Biochemist: The target is the YlxP-like protein from Thermincola, or perhaps one domain of it: MFVGICSVDIHIPWARSLKDKRQELKGIIDKLKNRFNVSVAEVAAQDFWQHAVLGISTVSASADLTRQTLQKAVDYIEENANVEVVDFNIEVL
The binder is a nanobody, and the starting template reads: QVQLVESGGGLVQTGDSLRLSCAASGRTSGIVEMGWFRQAPGKERELVAAIVWSDGSTYYADFAKGRFTISRDNAKNMLYLRMSSLKPEDTAVYYCAADARLRTSSGDDYIAYWGQGTQVTVSS

Backbone model:
């Protein structure tokens, strides 16, 4: 059993309130859950309007598949969300 | 691992100006964003202003626009809030806060640091 953990550091320069950030993040989280077998939540920077950290996790019998799923999730955010991915980190346990 | 110490609060009169300072020390290289928050008695803590550390861009709560200015001195690891045209409703404890990424051998942790706060009281 392999557990994948990913953190994604996101900048949202057009957010002018927590409501703006939450709306953008909800859209991203919903799309990720619909497209990938992942659990997703905002895990840090909850008080700041233009910074968010998403935590993404998945589990499978293959370390390679686990890592690949998380990489695809990050790629999806970069290609399809109205945010800037500043950095990310993937770990397979 | 990051310590934040606010100063510059006090008792002032309506219309006065005041400058708050926040000294950051410790492992400050991981700071992603810093800002000022305030909490009045019986109210929830609210953002006043923030600086995104990577590009220096700033943003403000509506009540602060036009009256407050956030700035930083990277060489001294200082964050400032200049408050002008102060009103009694600005009375609150003002907190300096930082969000920092800490790189570890097993990944990145993200930690929020808060100062102890400095009281600002604006008399009518």
């Amino acid at each position: 059993m392999f557990v994948g953990i990913c953190s994604v550091d996101i900048h949202i320069p057009w957010a002018r309130s927590l409501k703006d950030k939450r709306q953008e993040l909800k859209g991203i989280i919903d799309k990720l859950k619909n497209r990938f077998n992942v659990s997703v939540a905002e895990v840090a920077a909850q008080d700041f309007w233009q910074h968010a950290v998403l935590g993404i996790s998945t589990v499978s019998a293959s370390a390679d598949l686990t890592r690949q799923t998380l990489q695809k999730a990050v790629d999806y955010i970069e290609e399809n969300a109205n945010v800037e991915v500043v950095d990310f980190n993937i770990e397979v346990l | 691992q990051v310590q934040l110490v606010e100063s510059g609060g006090g008792l002032v009169q309506t219309g006065d100006s005041l400058r708050l300072s926040c000294a950051a020390s410790g492992r400050t290289s991981g700071i992603v964003e810093m800002g000022w928050f305030r909490q009045a008695p019986g109210k929830e803590r609210e953002l006043v202003a923030a600086i995104v550390w990577s590009d220096g861009s700033t943003y403000y709560a509506d009540f602060a626009k036009g009256r407050f200015t956030i700035s930083r001195d990277n060489a001294k690891n200082m964050l400032y809030l200049r408050m002008s045209s102060l009103k009694p409703e600005d009375t609150a404890v003002y907190y300096c806060a930082a969000d920092a990424r800490l790189r570890t051998s097993s990944g990145d942790d993200y930690i929020a640091y808060w100062g102890q706060g400095t009281q600002v009281t604006v008399s009518s």
Each chain is numbered sequentially from its first residue. Where does the nanobody sit?

Structural biologist: It covers a patch made of strand residues, such as the target's D9, H51, D87 and E91, and a loop running from A45 to Q50. That loop offers two large aromatics, F48 and W49, while D9, D87 and E91 make the strands acidic. In the starting model, the binder's Y59 and L47 lie against W49, and its R101 and R103 form salt bridges with the acids. All of this, structures and effects on binding alike, is a model's prediction; nothing has been tested at the bench.

Biochemist: The first candidate changes CDR3, S106->Y. What does S106 do in the template?

Structural biologist: Very little: it just grazes the target's E91. With tyrosine there, the candidate ranks about level with the template, which stays as it is. Y106 now lies against the target's L93, but the neighboring G107 loses its backbone hydrogen bond to E91. Perhaps the gain and the loss offset each other.

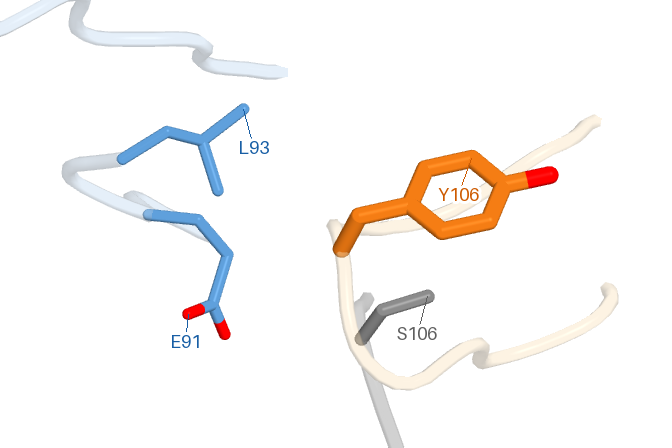
S106->Y in close-up, old side chain gray and new one orange, with the target's E91 and L93 in blue. Throughout, dashed lines are the polar contacts of just the one model drawn; some don't hold up in repeat predictions, and the text doesn't count them.

Biochemist: Same serine, different ring: S106->H. How does that candidate do?

Structural biologist: It ranks far worse, so the template is kept. The model finds no dependable placement for this variant, so there are no new contacts to read. Histidine is aromatic like tyrosine but smaller and more polar, which may suit the greasy L93 less well. That is a tentative reading.

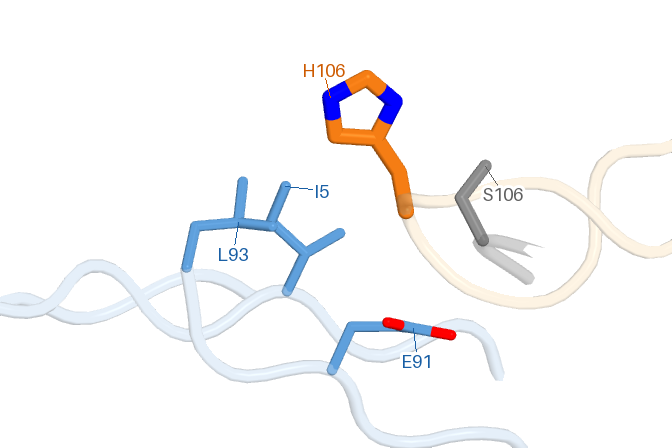
S106->H, the variant laid onto the earlier design's pose, with the target's I5, E91 and L93.

Biochemist: Now CDR2, with S54->H. Does S54 have a partner on the target?

Structural biologist: No steady one. The change is predicted to strengthen binding, and this candidate becomes the new template. H54 rests on the target's H11 and V86 and hydrogen-bonds to E84. Nearby, the binder's E33 now also meets H51, and L47 reaches F48. There are costs: the binder's D55 ends up near E84, a like charge, and G107 gives up its bond to E91. A plausible reason for the gain is that a polar aromatic ring suits a spot with both an acid and a nonpolar side chain.

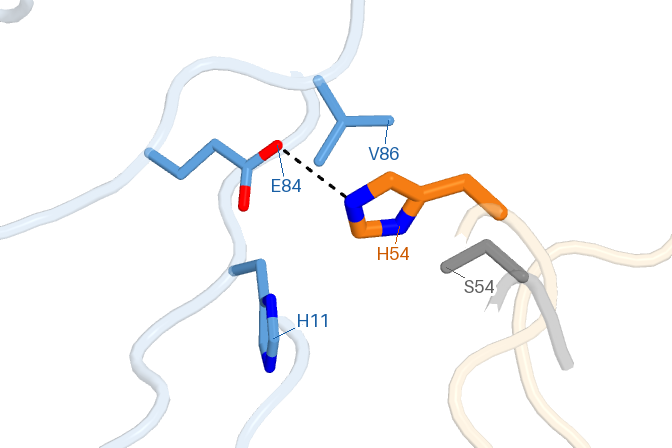
S54->H in close-up, with the target's H11, E84 and V86.

Biochemist: Two positions back is V52, also in CDR2, which packs on the target's H11. What follows from V52->L?

Structural biologist: The predicted effect is strongly negative, and the template stands. No trustworthy pose emerges. Leucine is as nonpolar as valine but larger, so the likeliest complaint is size: the extra bulk may not fit this version of the interface.

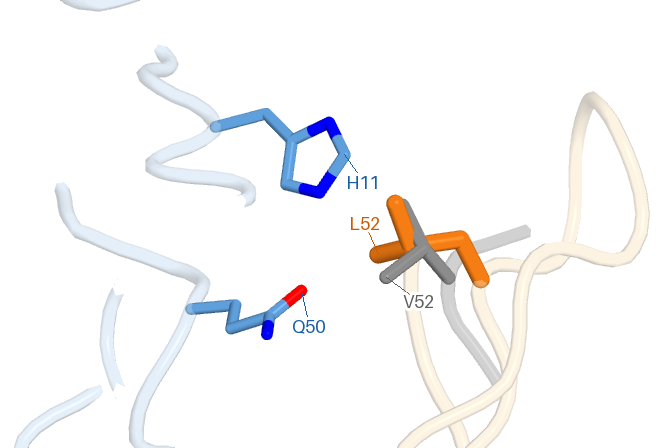
V52->L, the variant laid onto the earlier design's pose, with the target's H11 and Q50.

Biochemist: In CDR3, Y110 lies against the target's D9, A44 and V53. Y110->F removes only the hydroxyl. Does that matter?

Structural biologist: A great deal, according to the model: the candidate is expected to reduce affinity sharply, and the template is unchanged. The complex can't be placed with confidence. Since the ring is still there, the hydroxyl itself seems to count, perhaps because it is polar and sits near the acidic D9. The template's listed contacts show no hydrogen bond from it, though.

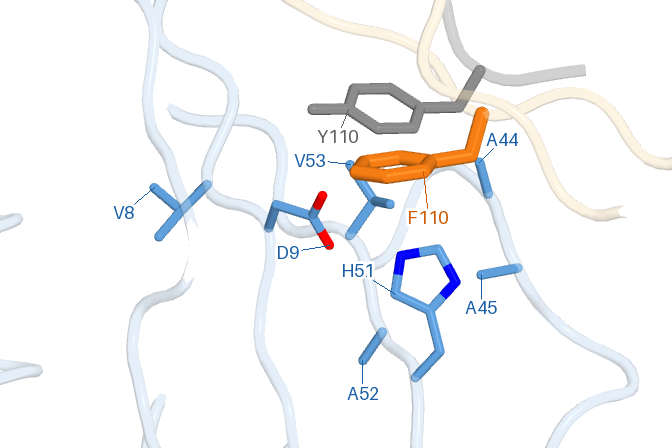
Y110->F, the variant laid onto the earlier design's pose, with the target's V8, D9, A44, A45, H51, A52 and V53.

Biochemist: Next is CDR1, with E33->L. E33 touches the target's F48 and H51, so would a greasy side chain be welcome?

Structural biologist: It ranks far worse, and the template remains. The model offers no firm arrangement. Leucine could suit F48, but it gives up the negative charge beside H51, and a histidine is a natural neighbor for an acid. That is probably the loss.

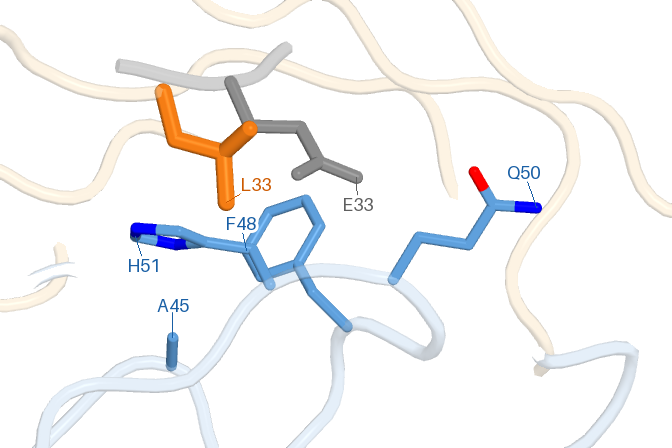
E33->L in close-up, with the target's A45, F48, Q50 and H51.

Biochemist: D99, in CDR3, packs on the target's A45, F48 and H51 and hydrogen-bonds to H51. What if the side chain goes altogether, D99->G?

Structural biologist: Binding is predicted to weaken greatly, so the template carries on unaltered. The pose is too uncertain to interpret. Glycine has no side chain with which to fill the space or bond to H51, and either lack could hurt.

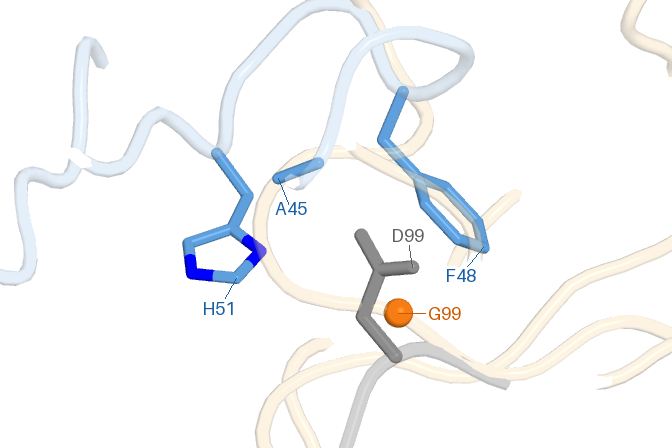
D99->G, the variant laid onto the earlier design's pose, with the target's A45, F48 and H51.

Biochemist: Back in CDR2, Y59 packs on the target's W49 and Q50, and its side chain hydrogen-bonds to their backbone. Could a smaller polar residue do that job, as in Y59->N?

Structural biologist: The predicted effect is negative, and large; the template holds. Again the model can't settle the complex. Asparagine can still hydrogen-bond, but it is shorter and has no ring to lay against W49, so the lost aromatic surface is a likely reason.

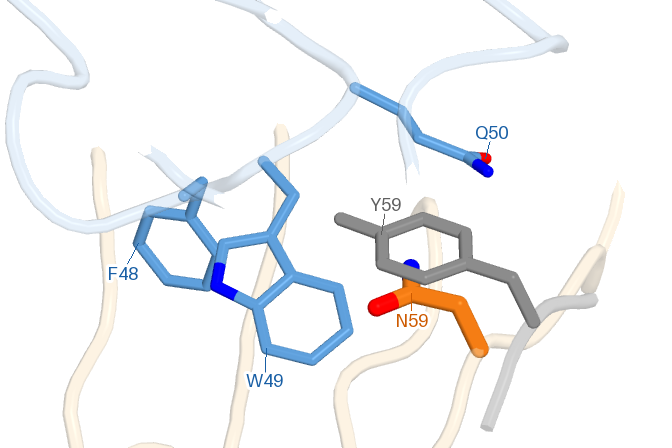
Y59->N in close-up, with the target's F48, W49 and Q50.

Biochemist: D55, in CDR2, sits near the target's E84, acid beside acid. D55->R reverses the charge. What happens?

Structural biologist: The candidate ranks far worse, and the template stays put. On charge alone, arginine should suit E84, yet the model finds no reliable pose. The contacts don't explain this one. The safest reading is that a mismatch on paper isn't always a weak point.

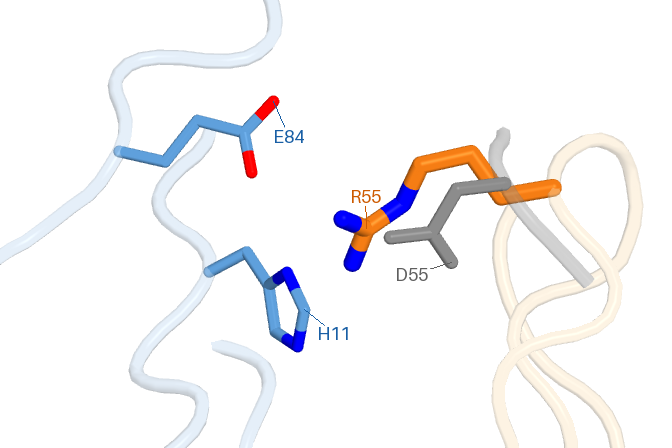
D55->R, the variant laid onto the earlier design's pose, with the target's H11 and E84.

Biochemist: Y110 again, still against the target's D9, A44 and V53. Y110->S keeps a hydroxyl but drops the ring.

Structural biologist: That is expected to cut affinity heavily, and the template doesn't change. No convincing placement comes out. Serine is far too small to cover what tyrosine covers. Taken with Y110->F, this suggests that neither the ring nor a hydroxyl is enough alone.

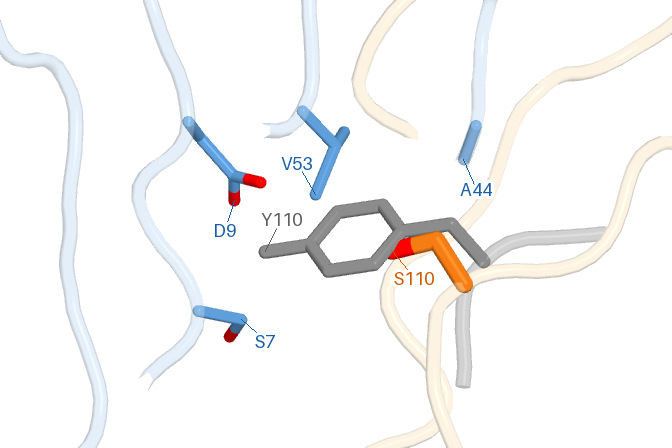
Y110->S in close-up, with the target's S7, D9, A44 and V53.

Biochemist: R101, in CDR3, forms salt bridges with the target's D9 and D87. What does R101->L do?

Structural biologist: It ranks far worse, so the template is retained. The binder settles in a different pose, where L101 has no lasting contact with the target. Leucine can't pair with acids, and losing that charge is the probable cause.

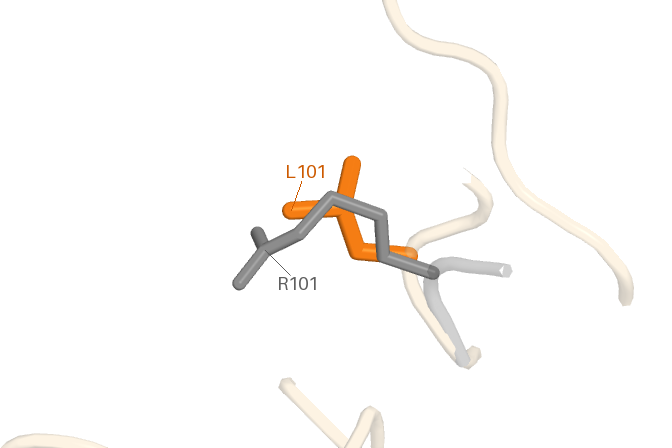
R101->L, the old binder laid onto the new pose; no target residue is close enough to be drawn.

Biochemist: At D99, which still packs on the target's A45, F48 and H51 and bonds to H51, the next candidate is D99->P.

Structural biologist: It ranks worse, though not drastically, and the template survives. P99 keeps A45 and F48 but loses H51, both the packing and the hydrogen bond. The binder's A97 moves onto F48. Proline is nonpolar, which should suit F48, but it is also rigid, and losing H51 may outweigh the rest.

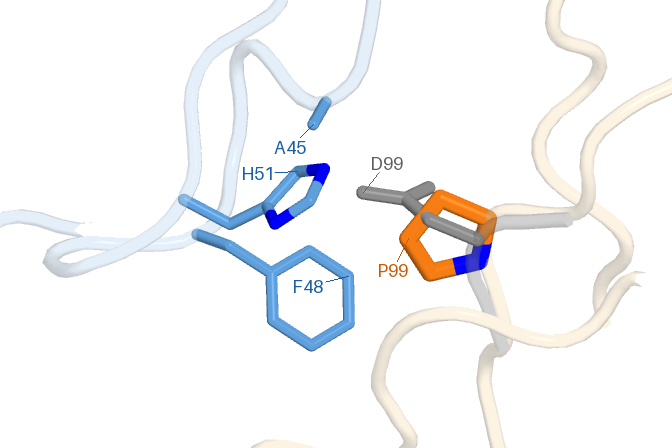
D99->P in close-up, with the target's A45, F48 and H51.

Biochemist: And D99->I, which is also nonpolar but larger and more flexible?

Structural biologist: This one is predicted to enhance binding, and it becomes the new template. I99 packs on the target's A45 and F48. The hydrogen bond from D99 to H51 is gone, but the binder's E33 now makes one to the same residue. Elsewhere, R101 loses D9, Y110 loses A44, and D108 comes near D87, a like charge. The likely benefit is a bulky, greasy side chain against F48.

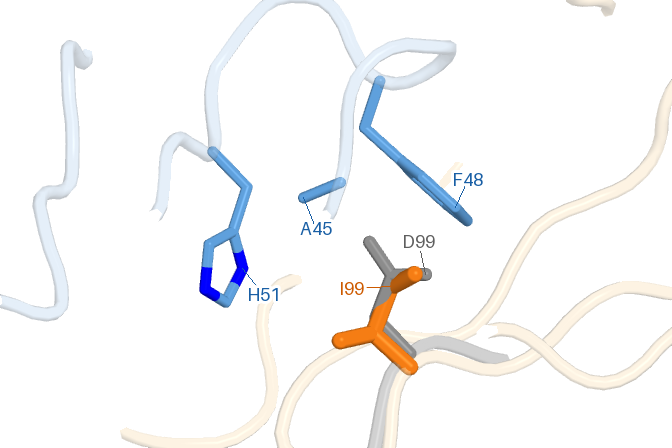
D99->I in close-up, with the target's A45, F48 and H51.

Biochemist: So E33 now packs on the target's F48 and H51 and hydrogen-bonds to H51. Does E33->Y keep that going?

Structural biologist: The predicted effect is strongly negative, and the template is kept. The model can't place the variant securely. Tyrosine is polar and could stack on F48, but it is bulkier and carries no negative charge. Leucine lacked that charge too, so the acid itself looks important.

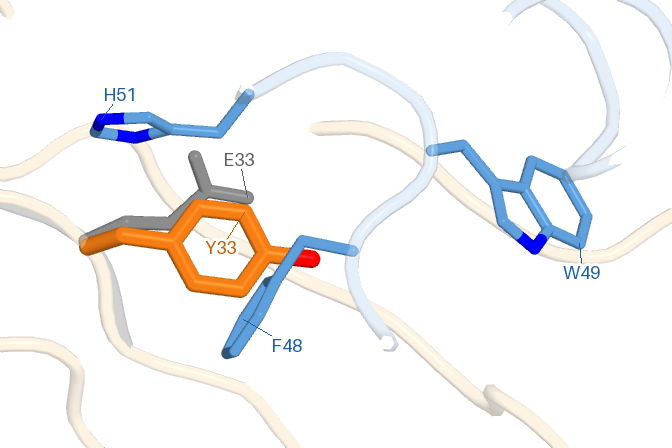
E33->Y, the variant laid onto the earlier design's pose, with the target's F48, W49 and H51.

Biochemist: S106 now grazes the target's I5, E91 and L93. How does S106->F rank?

Structural biologist: Level with the template, near enough, so nothing is carried forward. F106 packs on L93, a sensible greasy pairing, but the contact brings no clear predicted gain. It may lie too far out to matter much.

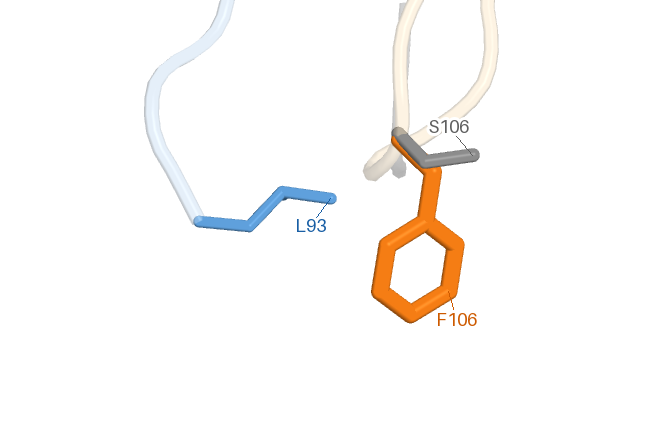
S106->F in close-up, with the target's L93.

Biochemist: Y110 now packs on the target's D9 and V53. What about a branched aliphatic, Y110->I?

Structural biologist: It is predicted to weaken binding severely, and the template stays. I110 still touches D9 and V53, and R101 regains its salt bridge with D9. However, L47 lets go of F48 and H54 loses its hydrogen bond to E84, while D55 moves away from that same acid. Isoleucine has neither ring nor hydroxyl, which fits the other failures here, though the local contacts alone wouldn't predict so large a drop.

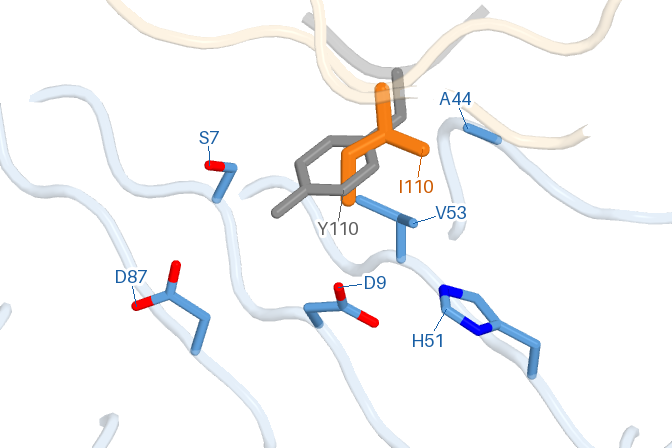
Y110->I in close-up, with the target's S7, D9, A44, H51, V53 and D87.

Biochemist: V52->L comes up again, now with I99 in the template. V52 still packs on the target's H11. Is the answer the same?

Structural biologist: No, it reverses. The candidate ranks better and becomes the template. L52 packs on both H11 and H51, and I99 now reaches H51 as well. V32 loses H51, and H54 loses its hydrogen bond to E84. The larger nonpolar side chain probably pays off because its surroundings have changed, with I99 in place of a charged aspartate.

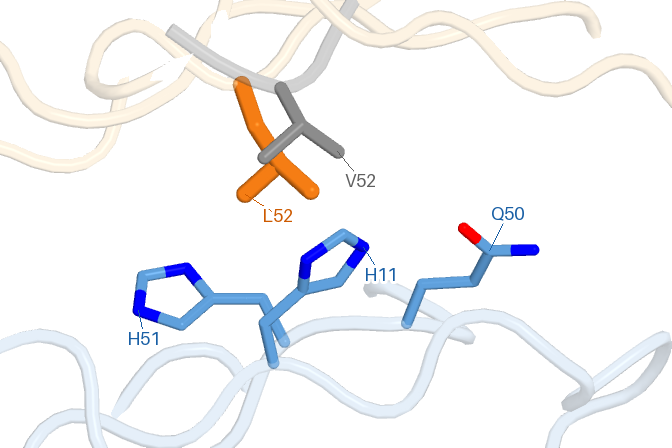
V52->L in close-up, with the target's H11, Q50 and H51.

Biochemist: Then I99, packing on the target's A45, F48 and H51. What does I99->N do?

Structural biologist: It ranks far worse, and the template is unchanged. No dependable pose appears. Asparagine is polar and smaller, a poor match for F48, and that is the simplest explanation.

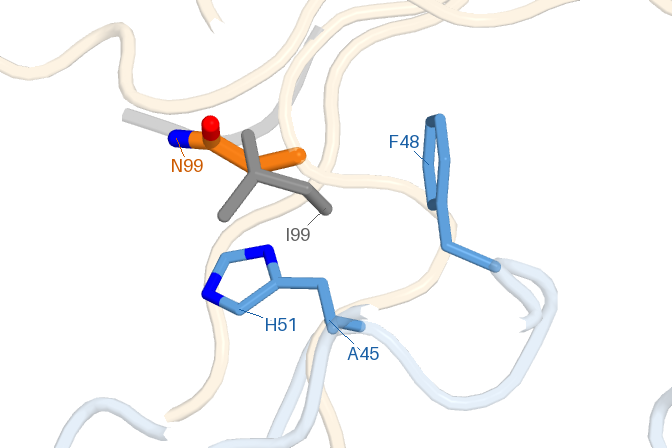
I99->N, the variant laid onto the earlier design's pose, with the target's A45, F48 and H51.

Biochemist: Where does that leave the overall best?

Structural biologist: With the candidate that joins V52->L to S54->H and D99->I. It ranks far better than the starting nanobody, and its modelled interface is confident. Its sequence is: QVQLVESGGGLVQTGDSLRLSCAASGRTSGIVEMGWFRQAPGKERELVAAILWHDGSTYYADFAKGRFTISRDNAKNMLYLRMSSLKPEDTAVYYCAAIARLRTSSGDDYIAYWGQGTQVTVSS

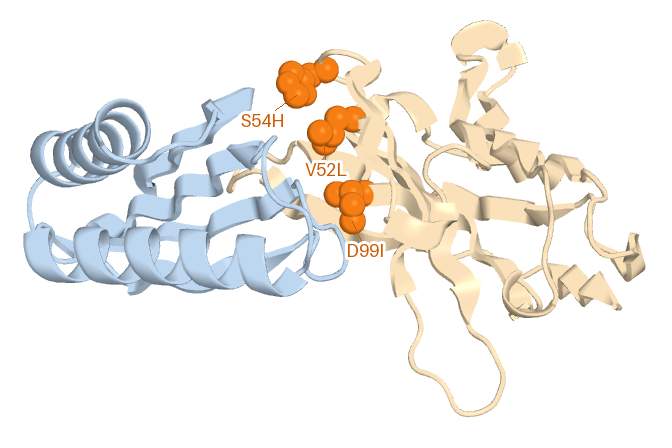
The whole final complex, target pale blue and binder pale orange, with the side chains that differ from the start as orange spheres.

Biochemist: So what does this target want from a binder?

Structural biologist: The predictions favor a greasy center with polar and charged partners around it. Facing the target's A45, F48 and H51, position 99 does best with a bulky, flexible nonpolar side chain; glycine, proline and asparagine all fall short. Position 52, over H11 and H51, favors leucine, but only once I99 is present. So a change that fails in one template can deserve a second look in another.

Around that center, position 33 should stay acidic beside H51, and position 59 should stay tyrosine, for W49 and the loop backbone. Position 110 should also stay tyrosine, since phenylalanine, serine and isoleucine all do badly. R101 should keep its positive charge for D87. R103 bridges the same acid, though no change probes it.

Histidine at 54 helps, and its packing on H11 and V86 outlasts its bond to E84. Position 106 gains nothing clear from large aromatics, and histidine there is predicted to be harmful. Finally, avoid fixing D55 on charge alone: arginine looks right opposite E84, yet it is expected to cost a great deal of affinity, for reasons the contacts don't show.